The target was TATA-box-binding protein, a saddle-shaped transcription factor that recognizes promoter DNA.

Target sequence: MSDEDRLVVVNVVASTRVAEELDLPEIAIELNCEYEPEQFPGVVYRVTDPRLAILMFRSGRAVCTGGKNEQNIHTGIERMIADLRAADIETWDLKDVKIEVQNMVATYALHYPEDYDGISKDVDQRMKIVKDPGHKDSNSGGWRAPTEEEVAMPEDTSPLTTLPVGEPLAGLPRHLNLNHLTFHLPFDKVEYEPEQFPGLIYRIDYPKVVCLIFGSGKMVITGARHKDEILEAIEFIKDELADLLYE

The site lay mainly across the target's β-strands and adjoining loops. It offered nonpolar side chains such as valine, leucine and phenylalanine, interspersed with polar and charged ones. The binder was a 94-residue helical miniprotein that faced this surface mostly with its third and fourth helices.

Starting binder: FGIEDLRKFLETLGVEDEKILKDFQEDMINIESEEDAKKAIEKVYYRLMRRIAEKNGDDYLAIAAKLGALSAKLTAILVNWEPFKERAKKEKEQ

In silico complex, binder last:
Amino acid sequence: MSDEDRLVVVNVVASTRVAEELDLPEIAIELNCEYEPEQFPGVVYRVTDPRLAILMFRSGRAVCTGGKNEQNIHTGIERMIADLRAADIETWDLKDVKIEVQNMVATYALHYPEDYDGISKDVDQRMKIVKDPGHKDSNSGGWRAPTEEEVAMPEDTSPLTTLPVGEPLAGLPRHLNLNHLTFHLPFDKVEYEPEQFPGLIYRIDYPKVVCLIFGSGKMVITGARHKDEILEAIEFIKDELADLLYE
Amino acid sequence: FGIEDLRKFLETLGVEDEKILKDFQEDMINIESEEDAKKAIEKVYYRLMRRIAEKNGDDYLAIAAKLGALSAKLTAILVNWEPFKERAKKEKEQ
Repeated sequence: MSDEDRLVVVNVVASTRVAEELDLPEIAIELNCEYEPEQFPGVVYRVTDPRLAILMFRSGRAVCTGGKNEQNIHTGIERMIADLRAADIETWDLKDVKIEVQNMVATYALHYPEDYDGISKDVDQRMKIVKDPGHKDSNSGGWRAPTEEEVAMPEDTSPLTTLPVGEPLAGLPRHLNLNHLTFHLPFDKVEYEPEQFPGLIYRIDYPKVVCLIFGSGKMVITGARHKDEILEAIEFIKDELADLLYE
Repeated sequence: FGIEDLRKFLETLGVEDEKILKDFQEDMINIESEEDAKKAIEKVYYRLMRRIAEKNGDDYLAIAAKLGALSAKLTAILVNWEPFKERAKKEKEQ
């Protein structure tokens, strides 16, 4: 069993460059893509499997979002390039295309599912919808934040039901004492002001990763550019919690 | 595509913070490279993350989804940092 099974990567955002220049109106016509230049200066190219969106810009730069891992990103960009080439639009050779992960957002659960209160299995379906910020009818320039309806996905399935396999922390309280945890974390890296936000904010400065830790044992991890950085942050928090439990 | 467009986007996330936007505008006006843009974007990301967290309380799934959306928007700014900088200058000068 490993921490990786309780970890859900919600979104991987990457950037790349595929050409010296791209003719966006041509691409929108040839590939039948979303292009509303008065609202957003990029063309929105969508992939259905894996599900993600690629924003293309006149400079040849592109932003890929909605992926769950680096393979999703590579697959989507390769398909986009193949479609561009099939429409006789020039791109660089794949060997010259460099992809850079800019951010990863993930959730993690400290508790085993057997300590969970029976939330259903529909969350994964609704998370897929919410993770696509390039909503077609966005008034904010081609893609937008999820609507309240999209954010209000069914809470019946949580990432916790997706088979966490890591060794549990024995005796972990159902509700964590975040004040207690705050006093045992490095002073300059923690922030806990429950009147403003009910979670504890833990910051790693190099490489930069931020963890939001809730009393429920749920975590949000963001700012990572590699999965290993996420795993390191999780392991650190678990070690600190274990120390507190066995003092 | 500038600060006003980012403000409208943040309103869709339920976030309003003119001080953060003004500070980001100043940072972006003064950058000279993509590496400078990355630093400015990293700084504003964590400031906006706190506002998103505050608005959503313990709804960690909503926070994670909104952070993903914010990251994609800021990355689009990053890859377009030069025109964004020029637009931000015009918006400041009116």

All structures and effects described here were computed, and none was checked by experiment. Each variant was built from the best design so far, called the baseline, and compared with it.

## Variant 1: E54A/N80L

E54A/N80L was predicted to strengthen binding and became the baseline. In helix 3, the binder's E54 had rested against target Q196, whereas alanine only grazed Q196 and F197. In helix 4, N80 had touched target F57, and leucine reached both F57 and P41. The binder's M49 also gained contact with target I201. Leucine plausibly suited the nonpolar phenylalanine and proline better than an amide did, but the gain could not be assigned to either mutation alone.

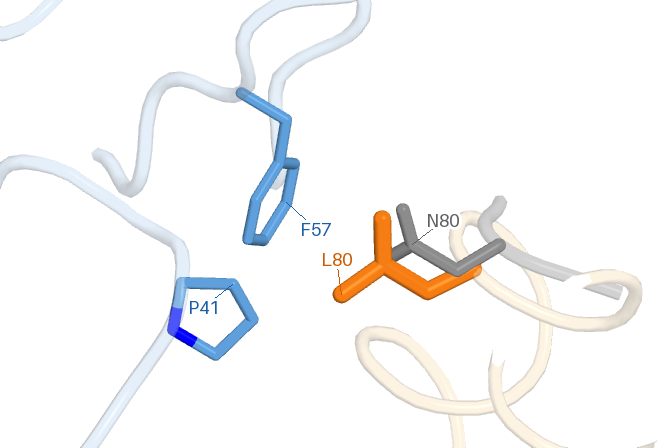
N80L beside target P41 and F57, with the old side chain in gray, the new one in orange and target residues in blue. Throughout, dashed lines are the polar contacts of just the one model drawn; only those that persist from model to model count as bonds in the text.

## Variant 2: A62Y

The predicted effect of A62Y was positive, and the tyrosine was carried forward. Alanine at this helix 4 position had just brushed target R126, and tyrosine made similarly faint contact with target E148. These contacts did not explain the improvement.

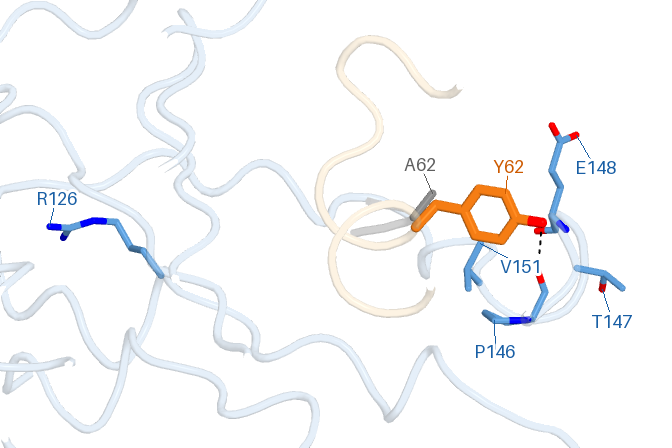
A62Y with target R126, P146, T147, E148 and V151.

## Variant 3: L67K

L67K was predicted to weaken binding greatly, and the baseline was kept. The binder's L67, in helix 4, had sat against target V105 and T222 on the strand surface. With lysine, the complex could not be placed reliably, so its new contacts were unknown. A likely cause was the cost of burying a charge where leucine had covered a largely nonpolar patch.

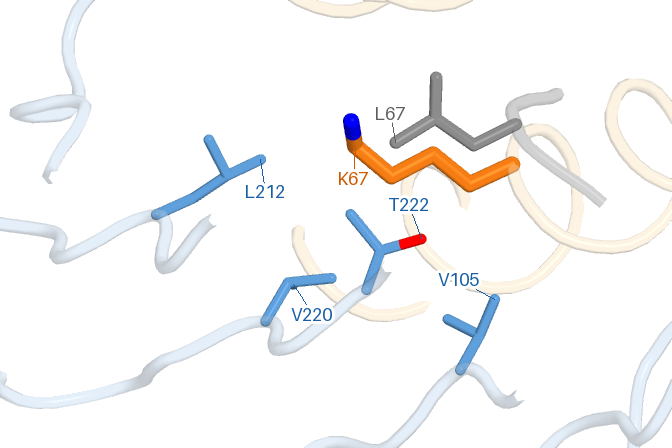
L67K with target V105, L212, V220 and T222.

## Variant 4: M49E

For M49E, the predicted effect was strongly negative, and the mutation was dropped. Methionine had extended from helix 3 onto target V210 and L212, while the glutamate variant gave no trustworthy binding arrangement. Those hydrocarbon side chains could offer a carboxylate nothing in exchange for the water it would lose, which probably accounted for the result.

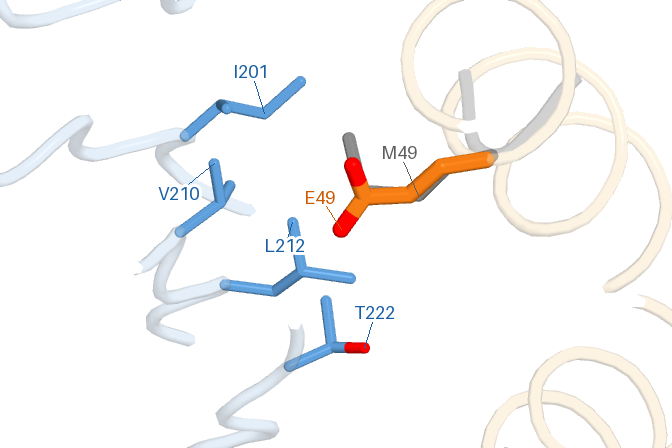
M49E, overlaid on the earlier design's pose, with target I201, V210, L212 and T222.

## Variant 5: Y46Q

Y46Q was predicted to weaken binding, so tyrosine stayed. The ring of the binder's Y46, in helix 3, had leaned on target V210, which glutamine hardly reached. A hydrogen bond appeared between the backbone of binder G68 and target N11 but did not make up the difference. The smaller, more polar side chain seemed to cover the valine less well.

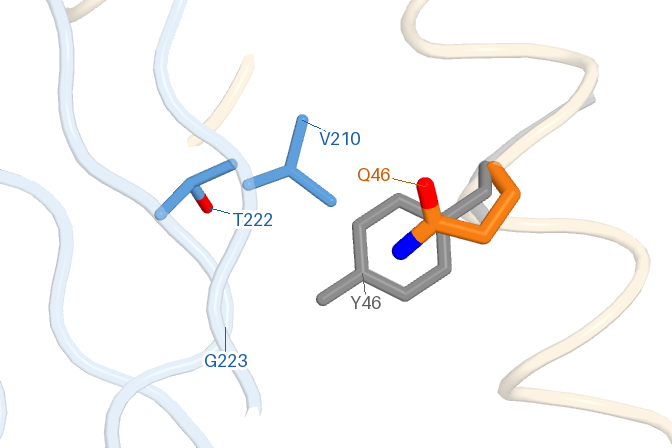
Y46Q with target V210, T222 and G223.

## Variant 6: Y45H

Y45H had a large negative predicted effect and was set aside. From helix 3, the binder's Y45 had hydrogen-bonded to target N103 and T222. Histidine kept only a glancing contact with N103, and the binder shifted on the target.

In the new position, binder Y46 hydrogen-bonded to target E191 and touched R203, and the G68 backbone bonded to target N11. Binder R50 was no longer near the like charge of target R203, but M49 lost target V210. Histidine, though aromatic and able to hydrogen-bond, was probably too short to stand in for tyrosine.

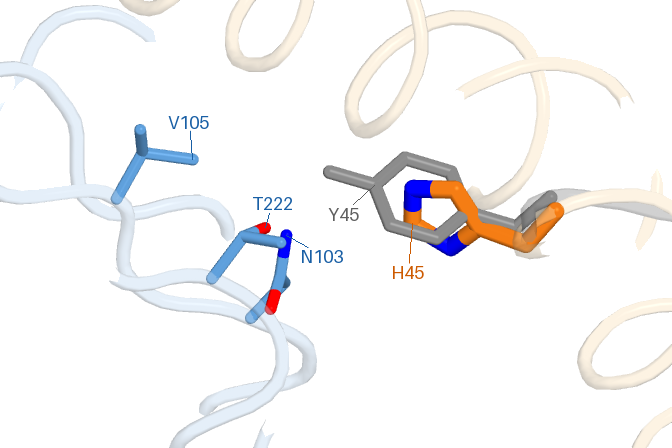
Y45H with target N103, V105 and T222.

## Variant 7: V79W

With V79W, binding was predicted to weaken sharply, and valine was retained. This helix 4 residue had fitted against target F57, R61 and V63. Tryptophan still met R61 and V63 but exchanged F57 for S15, and the salt bridge from binder K38 to target E100 disappeared. The indole was apparently too bulky to settle where the compact valine had been.

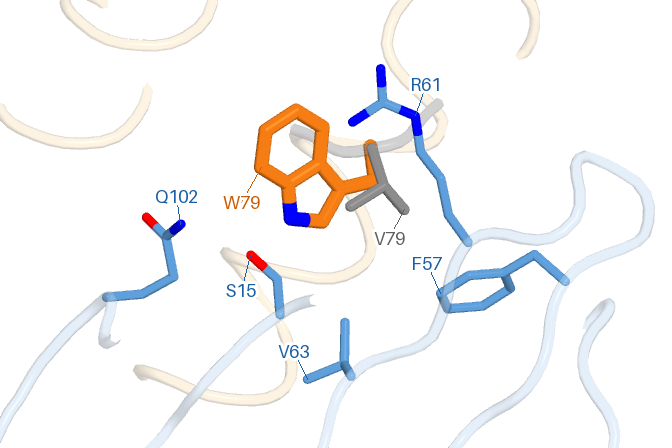
V79W with target S15, F57, R61, V63 and Q102.

## Variant 8: L67R

L67R was predicted to weaken binding severely and was not kept. As with lysine, no dependable model of the complex emerged to replace the one in which leucine contacted target V105 and T222. Arginine's longer reach and greater hydrogen-bonding capacity did not help, supporting the inference that this patch was poorly suited to a positive charge.

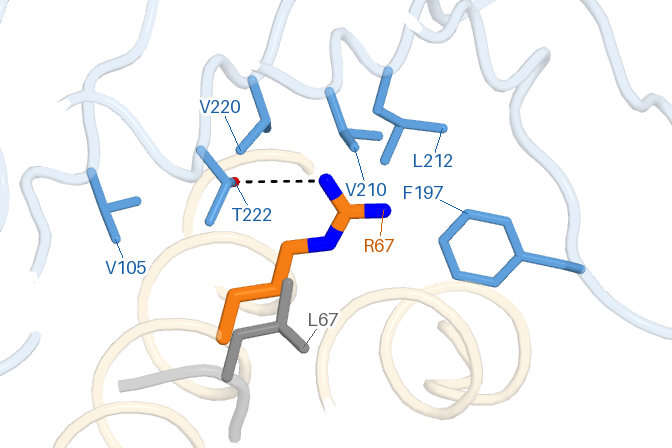
L67R with target V105, F197, V210, L212, V220 and T222.

## Variant 9: F1Y/L67P

The predicted effect of F1Y/L67P was strongly negative, leaving the baseline unchanged. The binder's N-terminal F1 had lain against target F40 and P41, and L67 against target V105 and T222. The variant's placement was too uncertain to assign new contacts. Proline was the likelier culprit, since it removed the leucine side chain and tends to disrupt helices, but the hydroxyl added at position 1 was not tested separately.

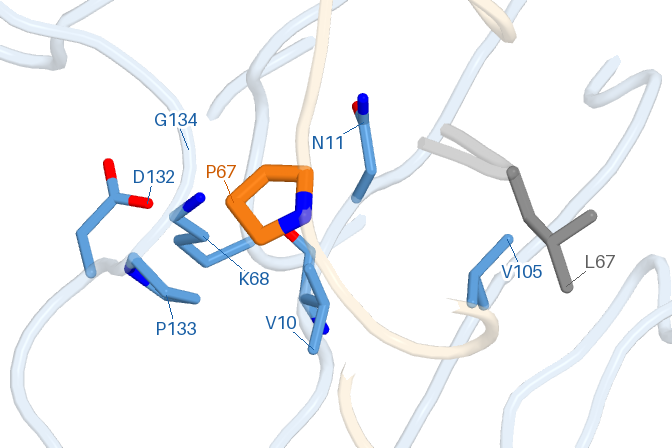
L67P, overlaid on the earlier design's pose, with target residues including V10, N11 and V105.

## Variant 10: Y62K

Y62K was predicted to weaken binding substantially, and tyrosine remained. The binder's Y62 had only skimmed target E148. Lysine formed no salt bridge with that glutamate, nor any other lasting target contact, although the backbone bond from binder G68 to target N11 reappeared. Tyrosine had now outperformed both alanine and lysine here, for reasons the contacts did not reveal.

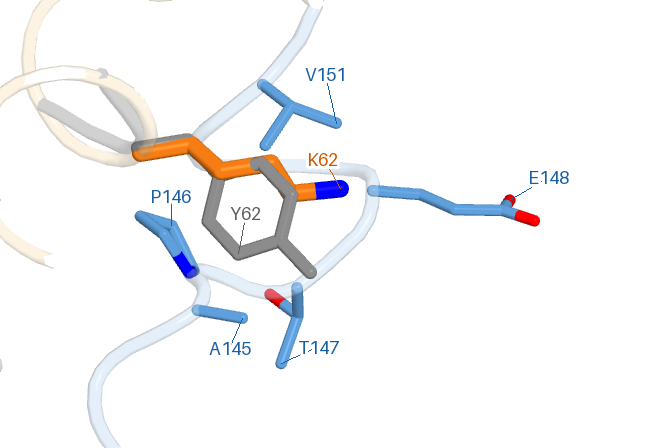
Y62K with target A145, P146, T147, E148 and V151.

## Variant 11: S71D

S71D produced a large negative predicted effect and was discarded. The binder's S71, in helix 4, had nestled against target N103 and hydrogen-bonded to it. Aspartate also bonded to N103 and added contact with target V13, but the binder moved, and its R50 left the vicinity of target R203. Keeping the hydrogen bond was therefore not enough. A larger, charged group beside a valine probably fitted less well than a small neutral hydroxyl.

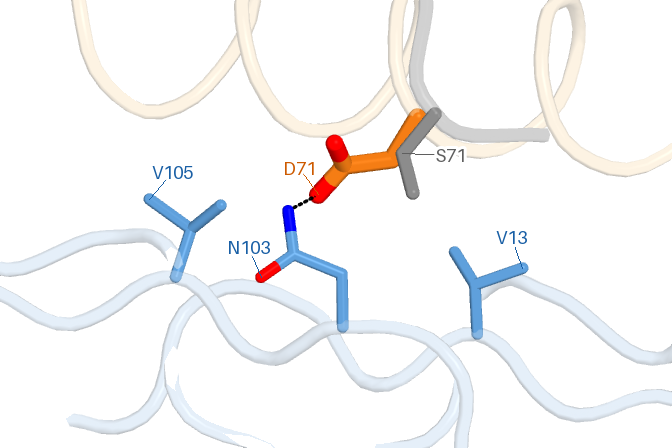
S71D with target V13, N103 and V105.

## Variant 12: K38H/R50L

Together, K38H/R50L were predicted to weaken binding markedly, and neither was adopted. Both sat in helix 3, where K38 had formed a salt bridge with target E100, and R50 with target E191 despite the nearby positive charge of R203. Neither replacement held a stable target contact. The binder shifted, and its M49 lost target L212. Losing charge pairing was a reasonable explanation, though each mutation's share was unresolved.

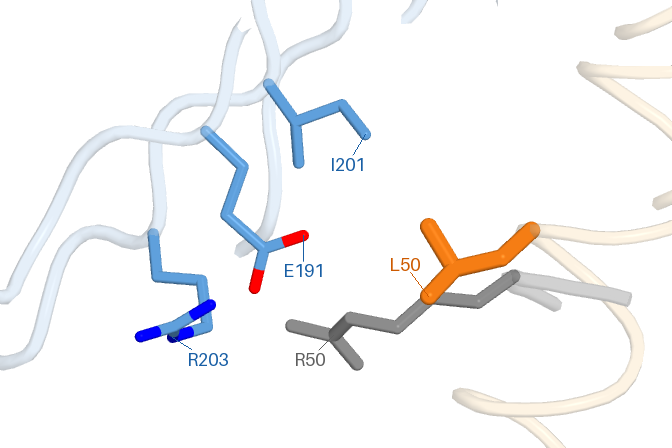
R50L with target E191, I201 and R203.

## Variant 13: L13I/K38G

For L13I/K38G, the predicted effect was heavily negative, so the baseline stood. The binder's L13, in helix 1, had made no persistent target contact, while K38 had paired with target E100. No reliable complex was obtained. Glycine removed the lysine's charge and may have loosened helix 3, but isoleucine could also have disturbed the binder's own fold.

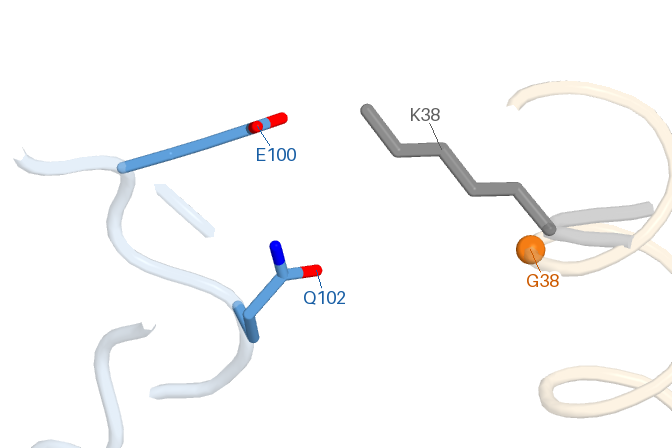
K38G with target E100 and Q102.

## Variant 14: L13Y/S71D

L13Y/S71D was predicted to weaken binding greatly and was rejected. Binder L13 had lacked a regular target partner, and S71 had hydrogen-bonded to target N103. The variant's position on the target was uncertain. Since S71D alone had already been very unfavorable, this result said little about tyrosine at position 13, except that it did not rescue the aspartate.

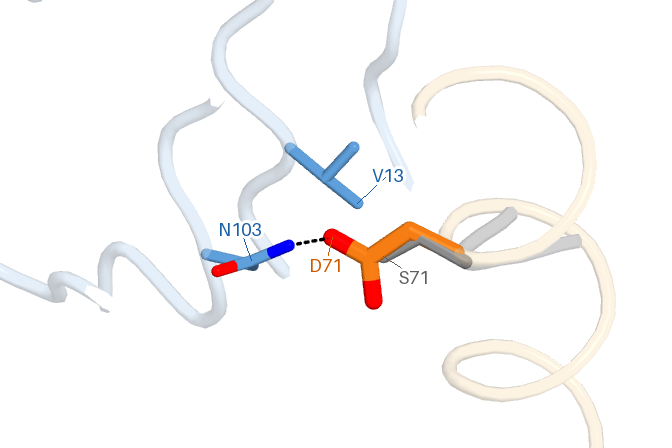
S71D with target V13 and N103.

## Variant 15: Y45E/L80I

A strongly negative effect was predicted for Y45E/L80I, and both mutations were dropped. Glutamate at binder position 45 lost tyrosine's hydrogen bonds to target N103 and T222, only brushing N103. Isoleucine at position 80 kept the contact that leucine made with target F57 in this baseline and also reached P41.

Binder E42 gained a salt bridge with target R225, but K38 came near that same positive charge. Binder Y46 bonded to target E191, R50 moved away from target R203, and M49 lost target V210. The resemblance to Y45H pointed to the missing tyrosine as the main cause, although L80I was not isolated.

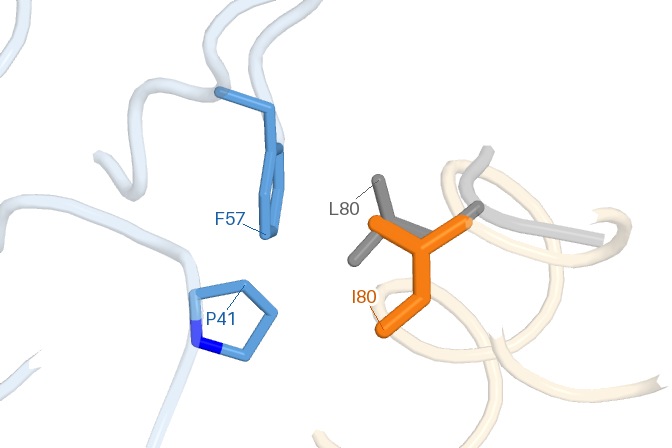
L80I with target P41 and F57.

## Variant 16: F9W/E42F

F9W/E42F was predicted to weaken binding and was not carried forward. In helix 1, binder F9 had lightly touched target W143, and tryptophan found no consistent partner. In helix 3, E42 had formed a salt bridge with target K208, whereas phenylalanine merely lay against that lysine.

Elsewhere, binder Y45 gained packing with target T222, Y46 with target R203, and the G68 backbone bonded to target N11. Binder R50 also moved clear of R203. The lost salt bridge may have outweighed these changes, but F9W could have contributed too.

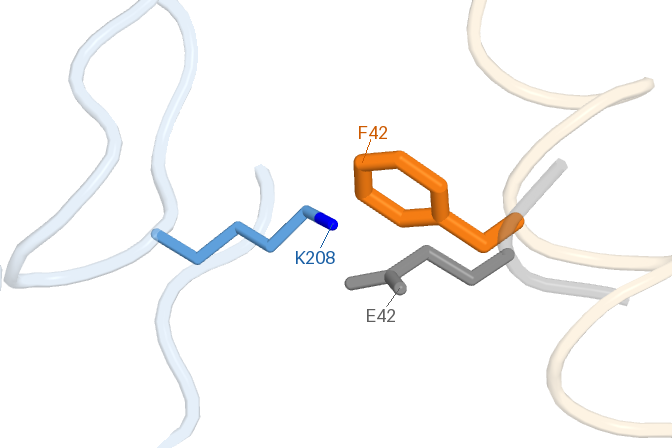
E42F with target K208.

## Variant 17: F1M

The predicted effect of F1M was positive, and this variant became the baseline. Methionine at the binder's N-terminus contacted target F40 and P41, just as phenylalanine had. A flexible nonpolar chain may have adapted better to this target loop, but the unchanged partners did not establish why.

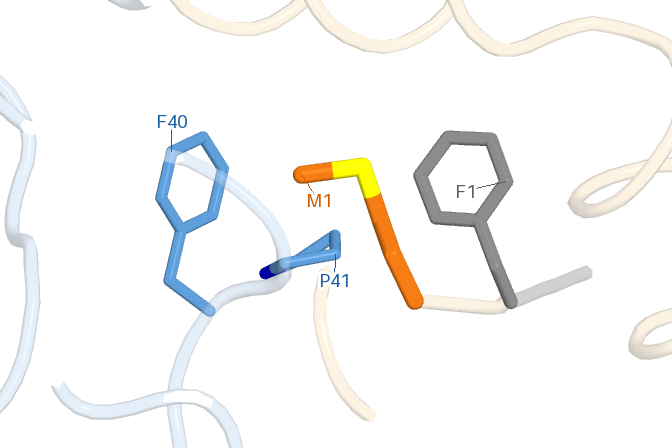
F1M with target F40 and P41.

## The resulting design

The best design carried F1M/E54A/A62Y/N80L. It was predicted to bind much more strongly than the starting binder, and its interface was modelled with confidence.

Final binder: MGIEDLRKFLETLGVEDEKILKDFQEDMINIESEEDAKKAIEKVYYRLMRRIAAKNGDDYLYIAAKLGALSAKLTAILVLWEPFKERAKKEKEQ

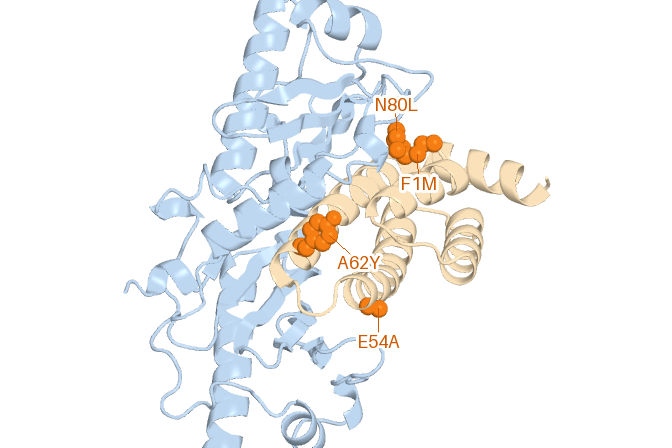
The whole final complex, with the target in pale blue, the binder in pale orange and side chains that differ from the start as orange spheres.

## What the predictions favored

The predictions favored nonpolar side chains over the target's strands: binder L67 on target V105 and T222, M49 on target I201, V210 and L212, and Y46 on target V210. Charges at positions 49 and 67 were among the clearest things to avoid. Position 79 favored compact valine over tryptophan against target F57, R61 and V63. Binder A53, Y60, I63, A64 and T75 also covered the target, but were never varied.

Around target N103, the preference was for neutral hydroxyls of the right reach: a long tyrosine at binder position 45, also bonding to target T222, and a small serine at 71. Histidine at 45 and aspartate at 71 fared badly even though new contacts appeared.

The predictions also supported keeping binder K38, E42 and R50 opposite target E100, K208 and E191, respectively, though these were changed only in paired mutations. Binder E34 paired with target R61 but went untested.

The gains came from methionine at binder position 1 against target F40 and P41, leucine at 80 beside target F57 together with alanine at 54, and an unexplained preference for tyrosine at 62. Overall, the predictions favored a binder that kept its nonpolar contacts, hydroxyl hydrogen bonds and complementary charges intact, without placing charge or excess bulk against the target's nonpolar patches.